# Mutations in a minibinder against a PIN family protein

The starting design was a 69-residue helical minibinder directed at a putative PIN family toxin component from unclassified Elusimicrobiota.

Target: MRIVLDTNVLVSAALYPRRPMGRILLLAADGRLQVFVSPFVLWELERVLARPKIGFEPGKIRETLEALKEVAHVVQPKTKVDVIASHEPDNRILECALAAKADVLVTGDLKDIRPLGRFEGIEILTPREFLYKYFPPT

Starting design: MLSEEEKREILRDAKRRLRESGDYLLLAKFLKEEALRRFAKNPADSEDAKEAFRRFVDEMIEELEREEQ

The binder's second helix lay across a largely nonpolar target patch that included Ala13, Leu25, Leu26 and Val71. Its third helix formed salt bridges with target Arg23 and Arg32. All structures and binding effects here are computed estimates, not measurements. Mutated residues always belong to the binder.

## Trial 1. Positions 24, 65 and 68

Leucine went in place of Tyr24, and aspartate in place of Glu65 and Glu68. The tyrosine had touched target Ala13, Pro17, Gly22 and Leu26, and both glutamates had paired with target Arg23. Together, the mutations were a predicted setback for binding. Leu24 lost the contact with target Leu26 and a hydrogen bond to the Pro17 backbone, and only Asp65 still paired with Arg23. The shorter side chains may have lacked reach.

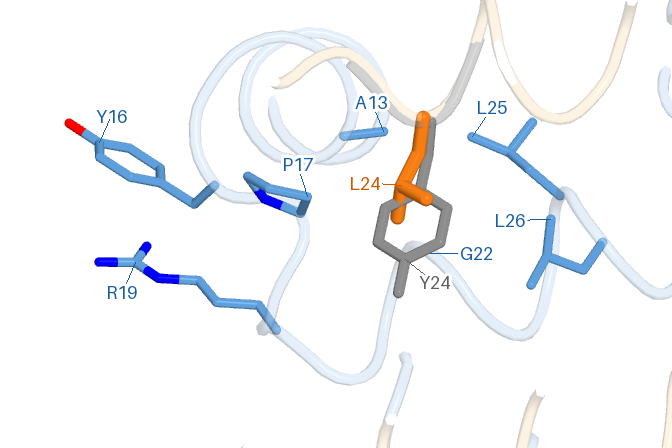
Leucine in place of Tyr24 near target Ala13, Pro17 and Leu26, with the old side chain gray, the new one orange and target residues blue. These views use one predicted model apiece and draw its polar contacts as dashes; the text counts only contacts that most of the models share.

## Trial 2. Position 26

Glutamate was tried in place of Leu26, which had packed against target Glu63. Modelled binding dropped sharply. The new carboxylate lay close to Glu63, so repulsion had probably replaced a useful packing contact.

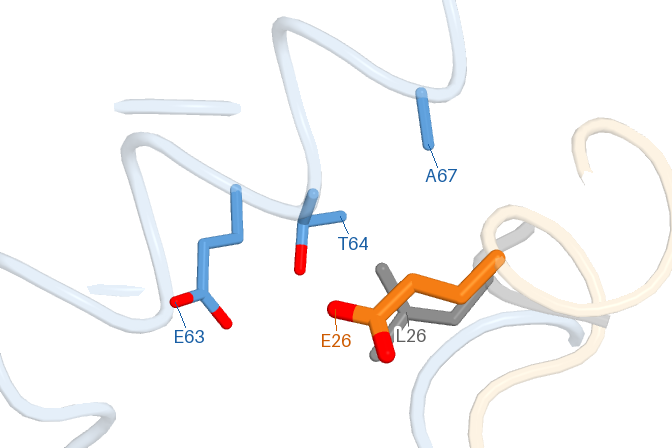
Glutamate in place of Leu26, with target Glu63, Thr64 and Ala67.

## Trial 3. Positions 22, 33 and 53

This variant had proline in place of Gly22, phenylalanine in place of Glu33 and valine in place of Phe53. The old residues had respectively grazed target residues 13–17, faced the like charge of Glu70 and rested on Asp30. It was expected to bind far less tightly than the working design. Pro22 met target Pro17 and Phe33 met Glu70, but Val53 hardly reached Asp30. Lost packing or a stiffened loop could have been responsible.

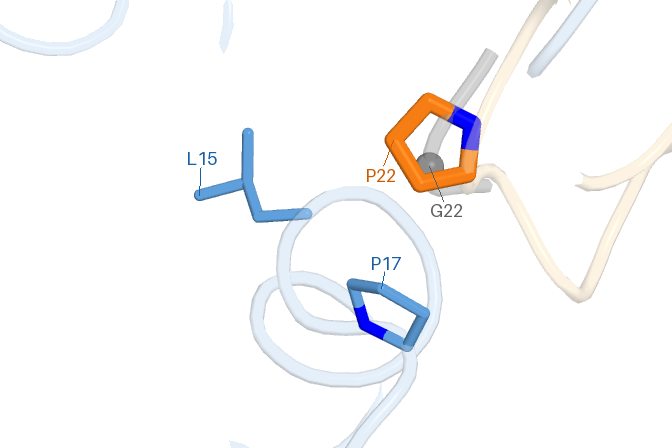
Proline in place of Gly22, with target Leu15 and Pro17.

## Trial 4. Positions 23, 32 and 33

Valine went in place of Asp23, methionine in place of Lys32 and phenylalanine in place of Glu33. Asp23 had hydrogen-bonded to target Thr64, and Lys32 to the backbone of target Glu70, which Glu33 also approached. The combination was a large predicted setback, and no reliable complex emerged. The new side chains could not form those hydrogen bonds, which may have contributed.

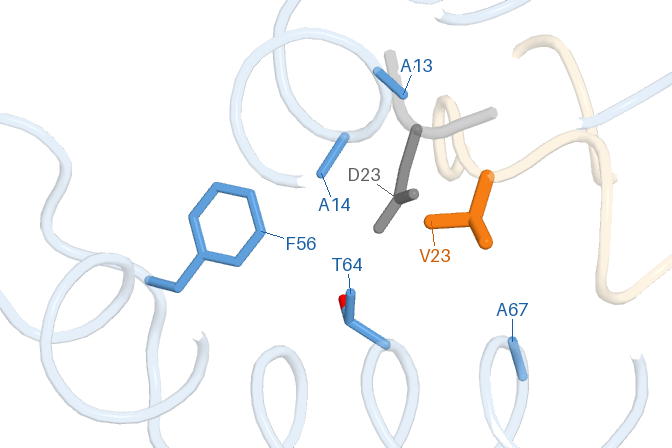
Valine in place of Asp23, with target Ala14, Phe56 and Thr64.

## Trial 5. Position 33

Isoleucine was tried in place of Glu33, the acidic neighbor of target Glu70. Computed binding fell steeply, and the binder's placement became uncertain. Removing the like charge was evidently not enough; a branched, nonpolar residue may have been ill suited to this charged edge.

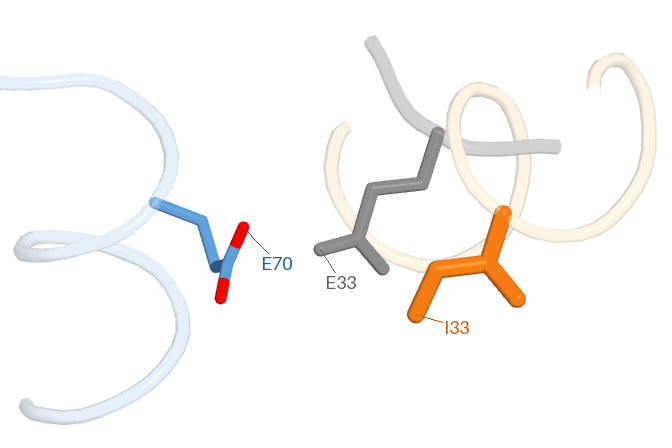
Isoleucine in place of Glu33, with target Glu70.

## Trial 6. Position 25

Threonine went in place of Leu25, which had contacted target Leu25, Thr64 and Leu68. The variant was predicted to bind about as tightly as the working design. Thr25 kept the last two partners and exchanged the first for Ala67, which perhaps offset its smaller size.

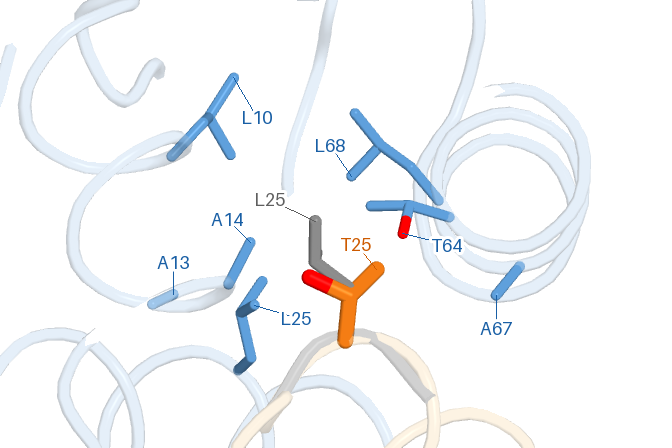
Threonine in place of Leu25, with target Leu25, Thr64, Ala67 and Leu68.

## Trial 7. Positions 24, 29 and 65

The mutations were methionine in place of Tyr24, isoleucine in place of Lys29 and glutamine in place of Glu65. The originals had engaged the target at Pro17 and its surroundings, at Ala67 and Glu70, and at Arg23, respectively. The set was a major predicted setback and yielded no dependable arrangement. Losing the aromatic ring and a salt bridge together was a plausible cause.

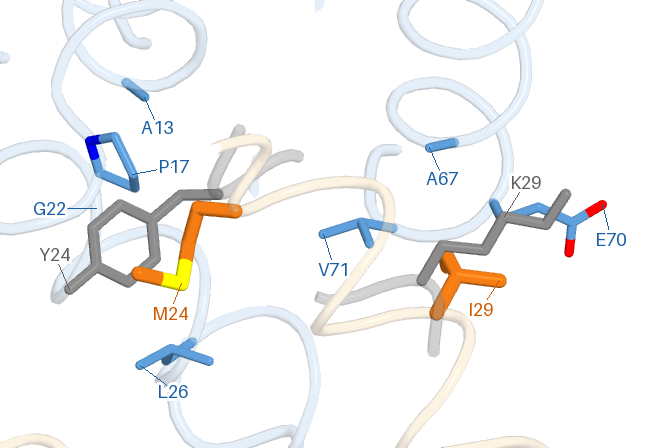
Methionine in place of Tyr24 and isoleucine in place of Lys29, with target Pro17, Leu26, Ala67 and Glu70.

## Trial 8. Positions 24, 25 and 27

Arginine was tried in place of Tyr24, with phenylalanine in place of Leu25 and Leu27. All three had covered the nonpolar patch around target Leu25 and Leu26. Modelled binding dropped greatly, with no convincing placement. The patch may not have accommodated a charge and added bulk together.

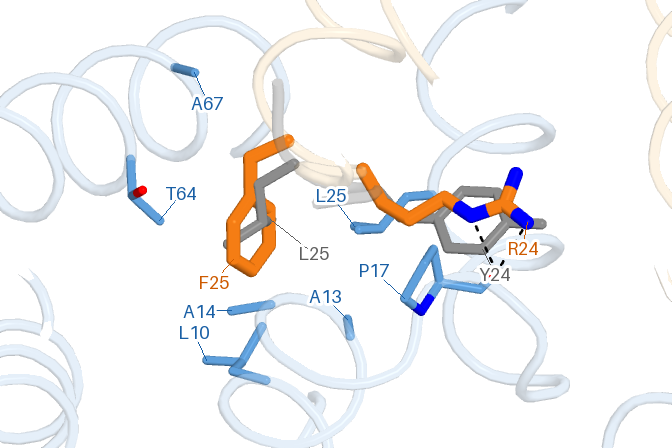
Arginine in place of Tyr24 and phenylalanine in place of Leu25, with target Ala13, Pro17, Leu25 and Thr64.

## Trial 9. Position 54

Histidine went in place of Arg54, which had lain against target Asp30 and Arg32 and hydrogen-bonded to the Asp30 backbone. The variant was predicted to bind more tightly and became the working design. His54 bonded to the Asp30 side chain and, through its own backbone, to Arg32. A compact, mostly neutral ring probably suited this spot better than a positive charge beside Arg32. Elsewhere, binder Leu31 gained contact with target Ala29.

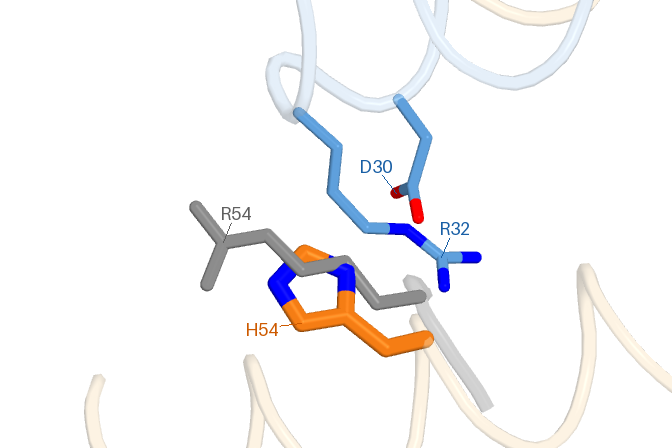
Histidine in place of Arg54, with target Asp30 and Arg32.

## Trial 10. Positions 23, 33 and 68

Asparagine went in place of Asp23, arginine in place of Glu33 and leucine in place of Glu68. Asp23 had contacted target Ala14 and Thr64, Glu33 by now had no stable partner, and Glu68 touched target Pro17. The combination was a predicted improvement and was carried forward.

Asn23 preserved its contacts, and Arg33 formed a salt bridge with target Glu70. Leu68 rested on Pro17, while the binder backbone at positions 68 and 69 hydrogen-bonded to target Arg18. Complementary charge and nonpolar packing may both have helped, but no mutation was isolated.

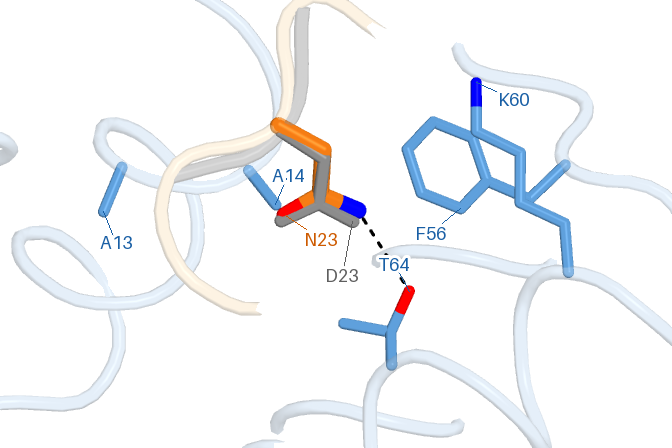
Asparagine in place of Asp23, with target Ala14, Lys60 and Thr64.

## Trial 11. Positions 24, 34 and 55

Glutamate was tried in place of Tyr24 and Arg55, with leucine in place of Glu34. Only the tyrosine, wedged among target Ala13, Pro17, Gly22 and Leu26, had made lasting contacts. Computed binding dropped. Glu24 bonded to the target's Arg18 backbone but missed Leu26, and the other two stayed off the interface. The lost ring was the likeliest cause.

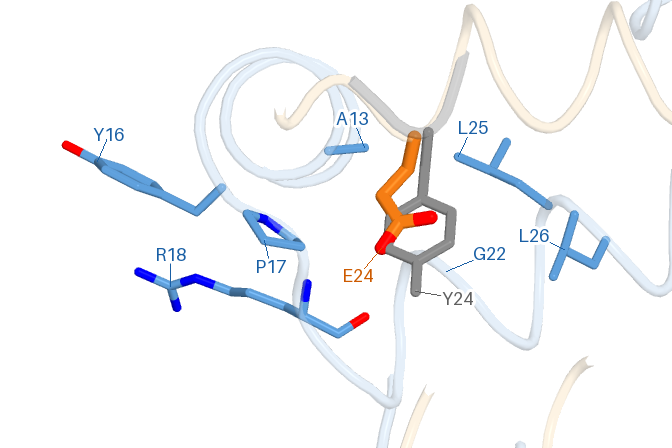
Glutamate in place of Tyr24, with target Pro17, Arg18 and Leu26.

## Trial 12. Position 64

Isoleucine went in place of Leu64, which had only brushed target Leu26. The variant was expected to bind about as well as the working design. Ile64 made no persistent contact, consistent with a peripheral position.

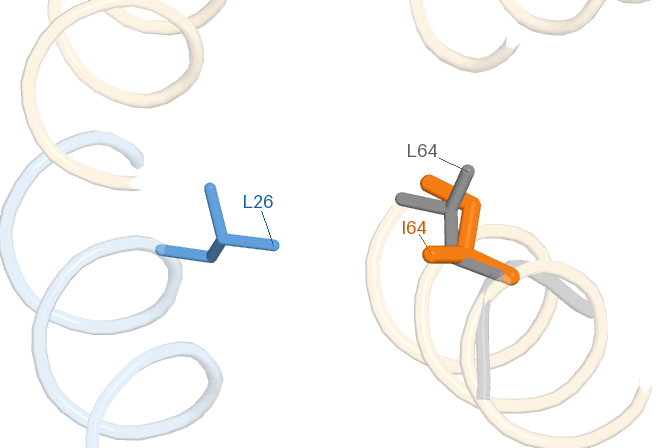
Isoleucine in place of Leu64, with target Leu26.

## Trial 13. Positions 24, 29 and 54

This variant had glycine in place of Tyr24, alanine in place of Lys29 and isoleucine in place of His54. The old residues had respectively packed beside target Pro17, formed a salt bridge with Glu70 and bonded to Asp30 and Arg32. The mutations were a large predicted setback. Gly24 retained only its backbone bond to target Ala13, while Ala29 and Ile54 kept their packing but lost their polar interactions. Any of these losses could have contributed.

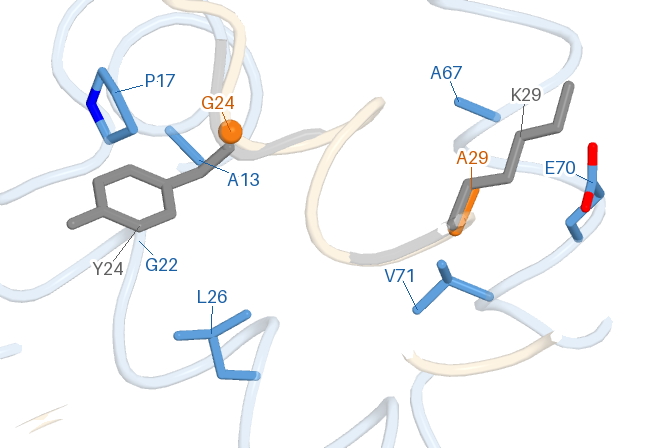
Glycine in place of Tyr24 and alanine in place of Lys29, with target Ala13, Pro17, Ala67 and Glu70.

## Trial 14. Positions 28, 32 and 69

Histidine was tried in place of Ala28, glutamate in place of Lys32 and tyrosine in place of Gln69. Ala28 had nestled against target Leu25 and Val71, Lys32 had bonded to the Glu70 backbone, and the Gln69 backbone to Arg18. Modelled binding fell sharply, leaving no trustworthy complex. Histidine may have crowded a tight space, and glutamate could not donate the lysine's hydrogen bond.

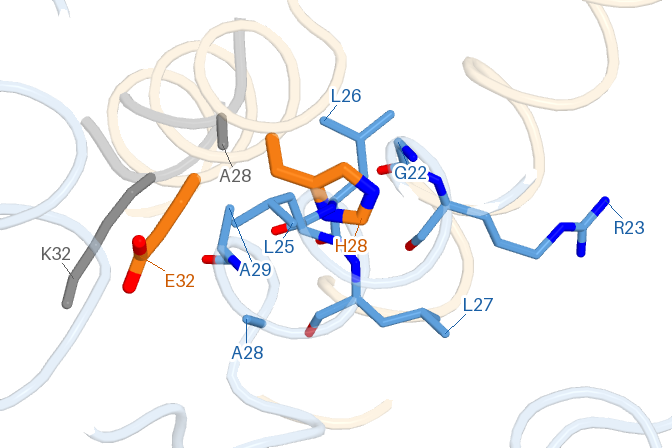
Histidine in place of Ala28 and glutamate in place of Lys32, overlaid on the working design's pose, with target Leu25, Leu26 and Ala29.

## Trial 15. Positions 29, 31 and 57

Valine went in place of Lys29, methionine in place of Leu31 and isoleucine in place of Val57. The originals had touched target Ala67 and Glu70, Leu26 and Ala29, and Asp30, respectively. The variant was predicted to bind much less tightly. Val29 gave up the salt bridge, Met31 lost target Ala29, and Ile57 stayed on Asp30. These modest changes did not explain so large a fall.

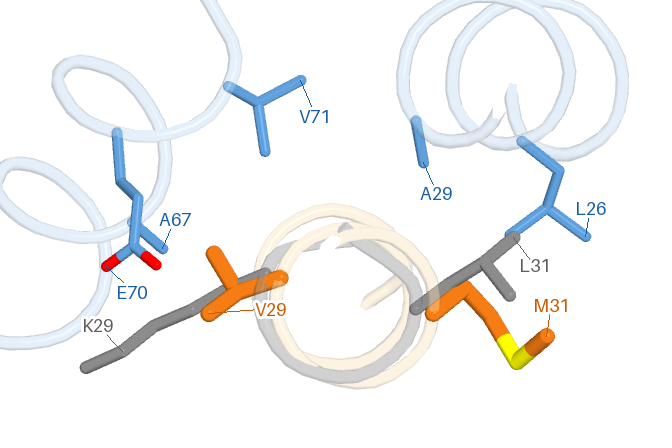
Valine in place of Lys29 and methionine in place of Leu31, with target Leu26, Ala29 and Glu70.

## Trial 16. Position 29

Alanine alone went in place of Lys29, which had packed on target Ala67 and paired with Glu70. This was a neutral change for predicted binding and was not retained. Ala29 still touched both residues, so the salt bridge appeared dispensable. That pointed to positions 24 and 54 as the likelier causes in trial 13.

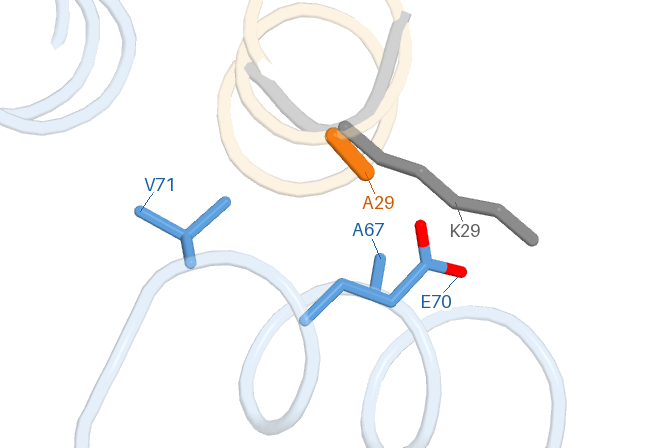
Alanine in place of Lys29, with target Ala67, Glu70 and Val71.

## Trial 17. Position 61

Threonine was tried in place of Ile61, which had rested on target Arg23 and Leu26. Computed binding held about steady, and the working design was kept. Thr61 maintained both contacts, probably because of its similar branched shape.

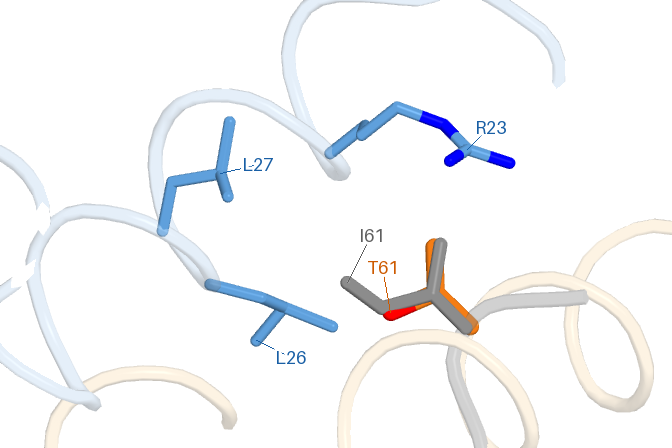
Threonine in place of Ile61, with target Arg23, Leu26 and Leu27.

## What the predictions favored

The best design came from trial 10 and carried Asn23, Arg33, His54 and Leu68. It was predicted to bind far better than the starting design, with a confidently modelled interface.

Final design: MLSEEEKREILRDAKRRLRESGNYLLLAKFLKREALRRFAKNPADSEDAKEAFHRFVDEMIEELERELQ

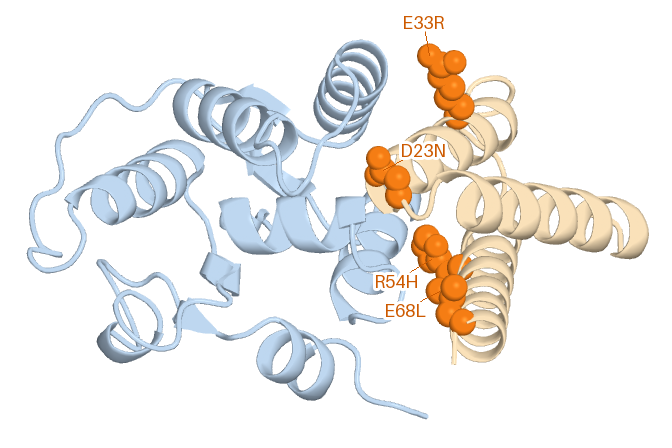
The final complex, with the target pale blue, the binder pale orange and side chains that differ from the start as orange spheres.

The predictions favored a nonpolar center on the binder's second helix: Tyr24 between target Pro17 and Leu26, leucines at 26, 27 and 31, and small Ala28 against target Val71. Every variant lacking Tyr24 fared worse, although each carried other mutations.

Around that center, they favored matched polar partners: binder Asn23 for target Thr64, Lys32 and Arg33 for Glu70, His54 for Asp30, Asp58 for Arg32, and Glu65 for Arg23. Binder Leu68 added nonpolar packing on target Pro17. Positions 25, 29, 61 and 64 tolerated threonine, alanine, threonine and isoleucine, respectively.

The clearest choices to avoid were glutamate at 26, beside target Glu63, and isoleucine at 33. Added bulk at the center and removal of the surrounding hydrogen bonds also looked unfavorable, though only in combined mutations.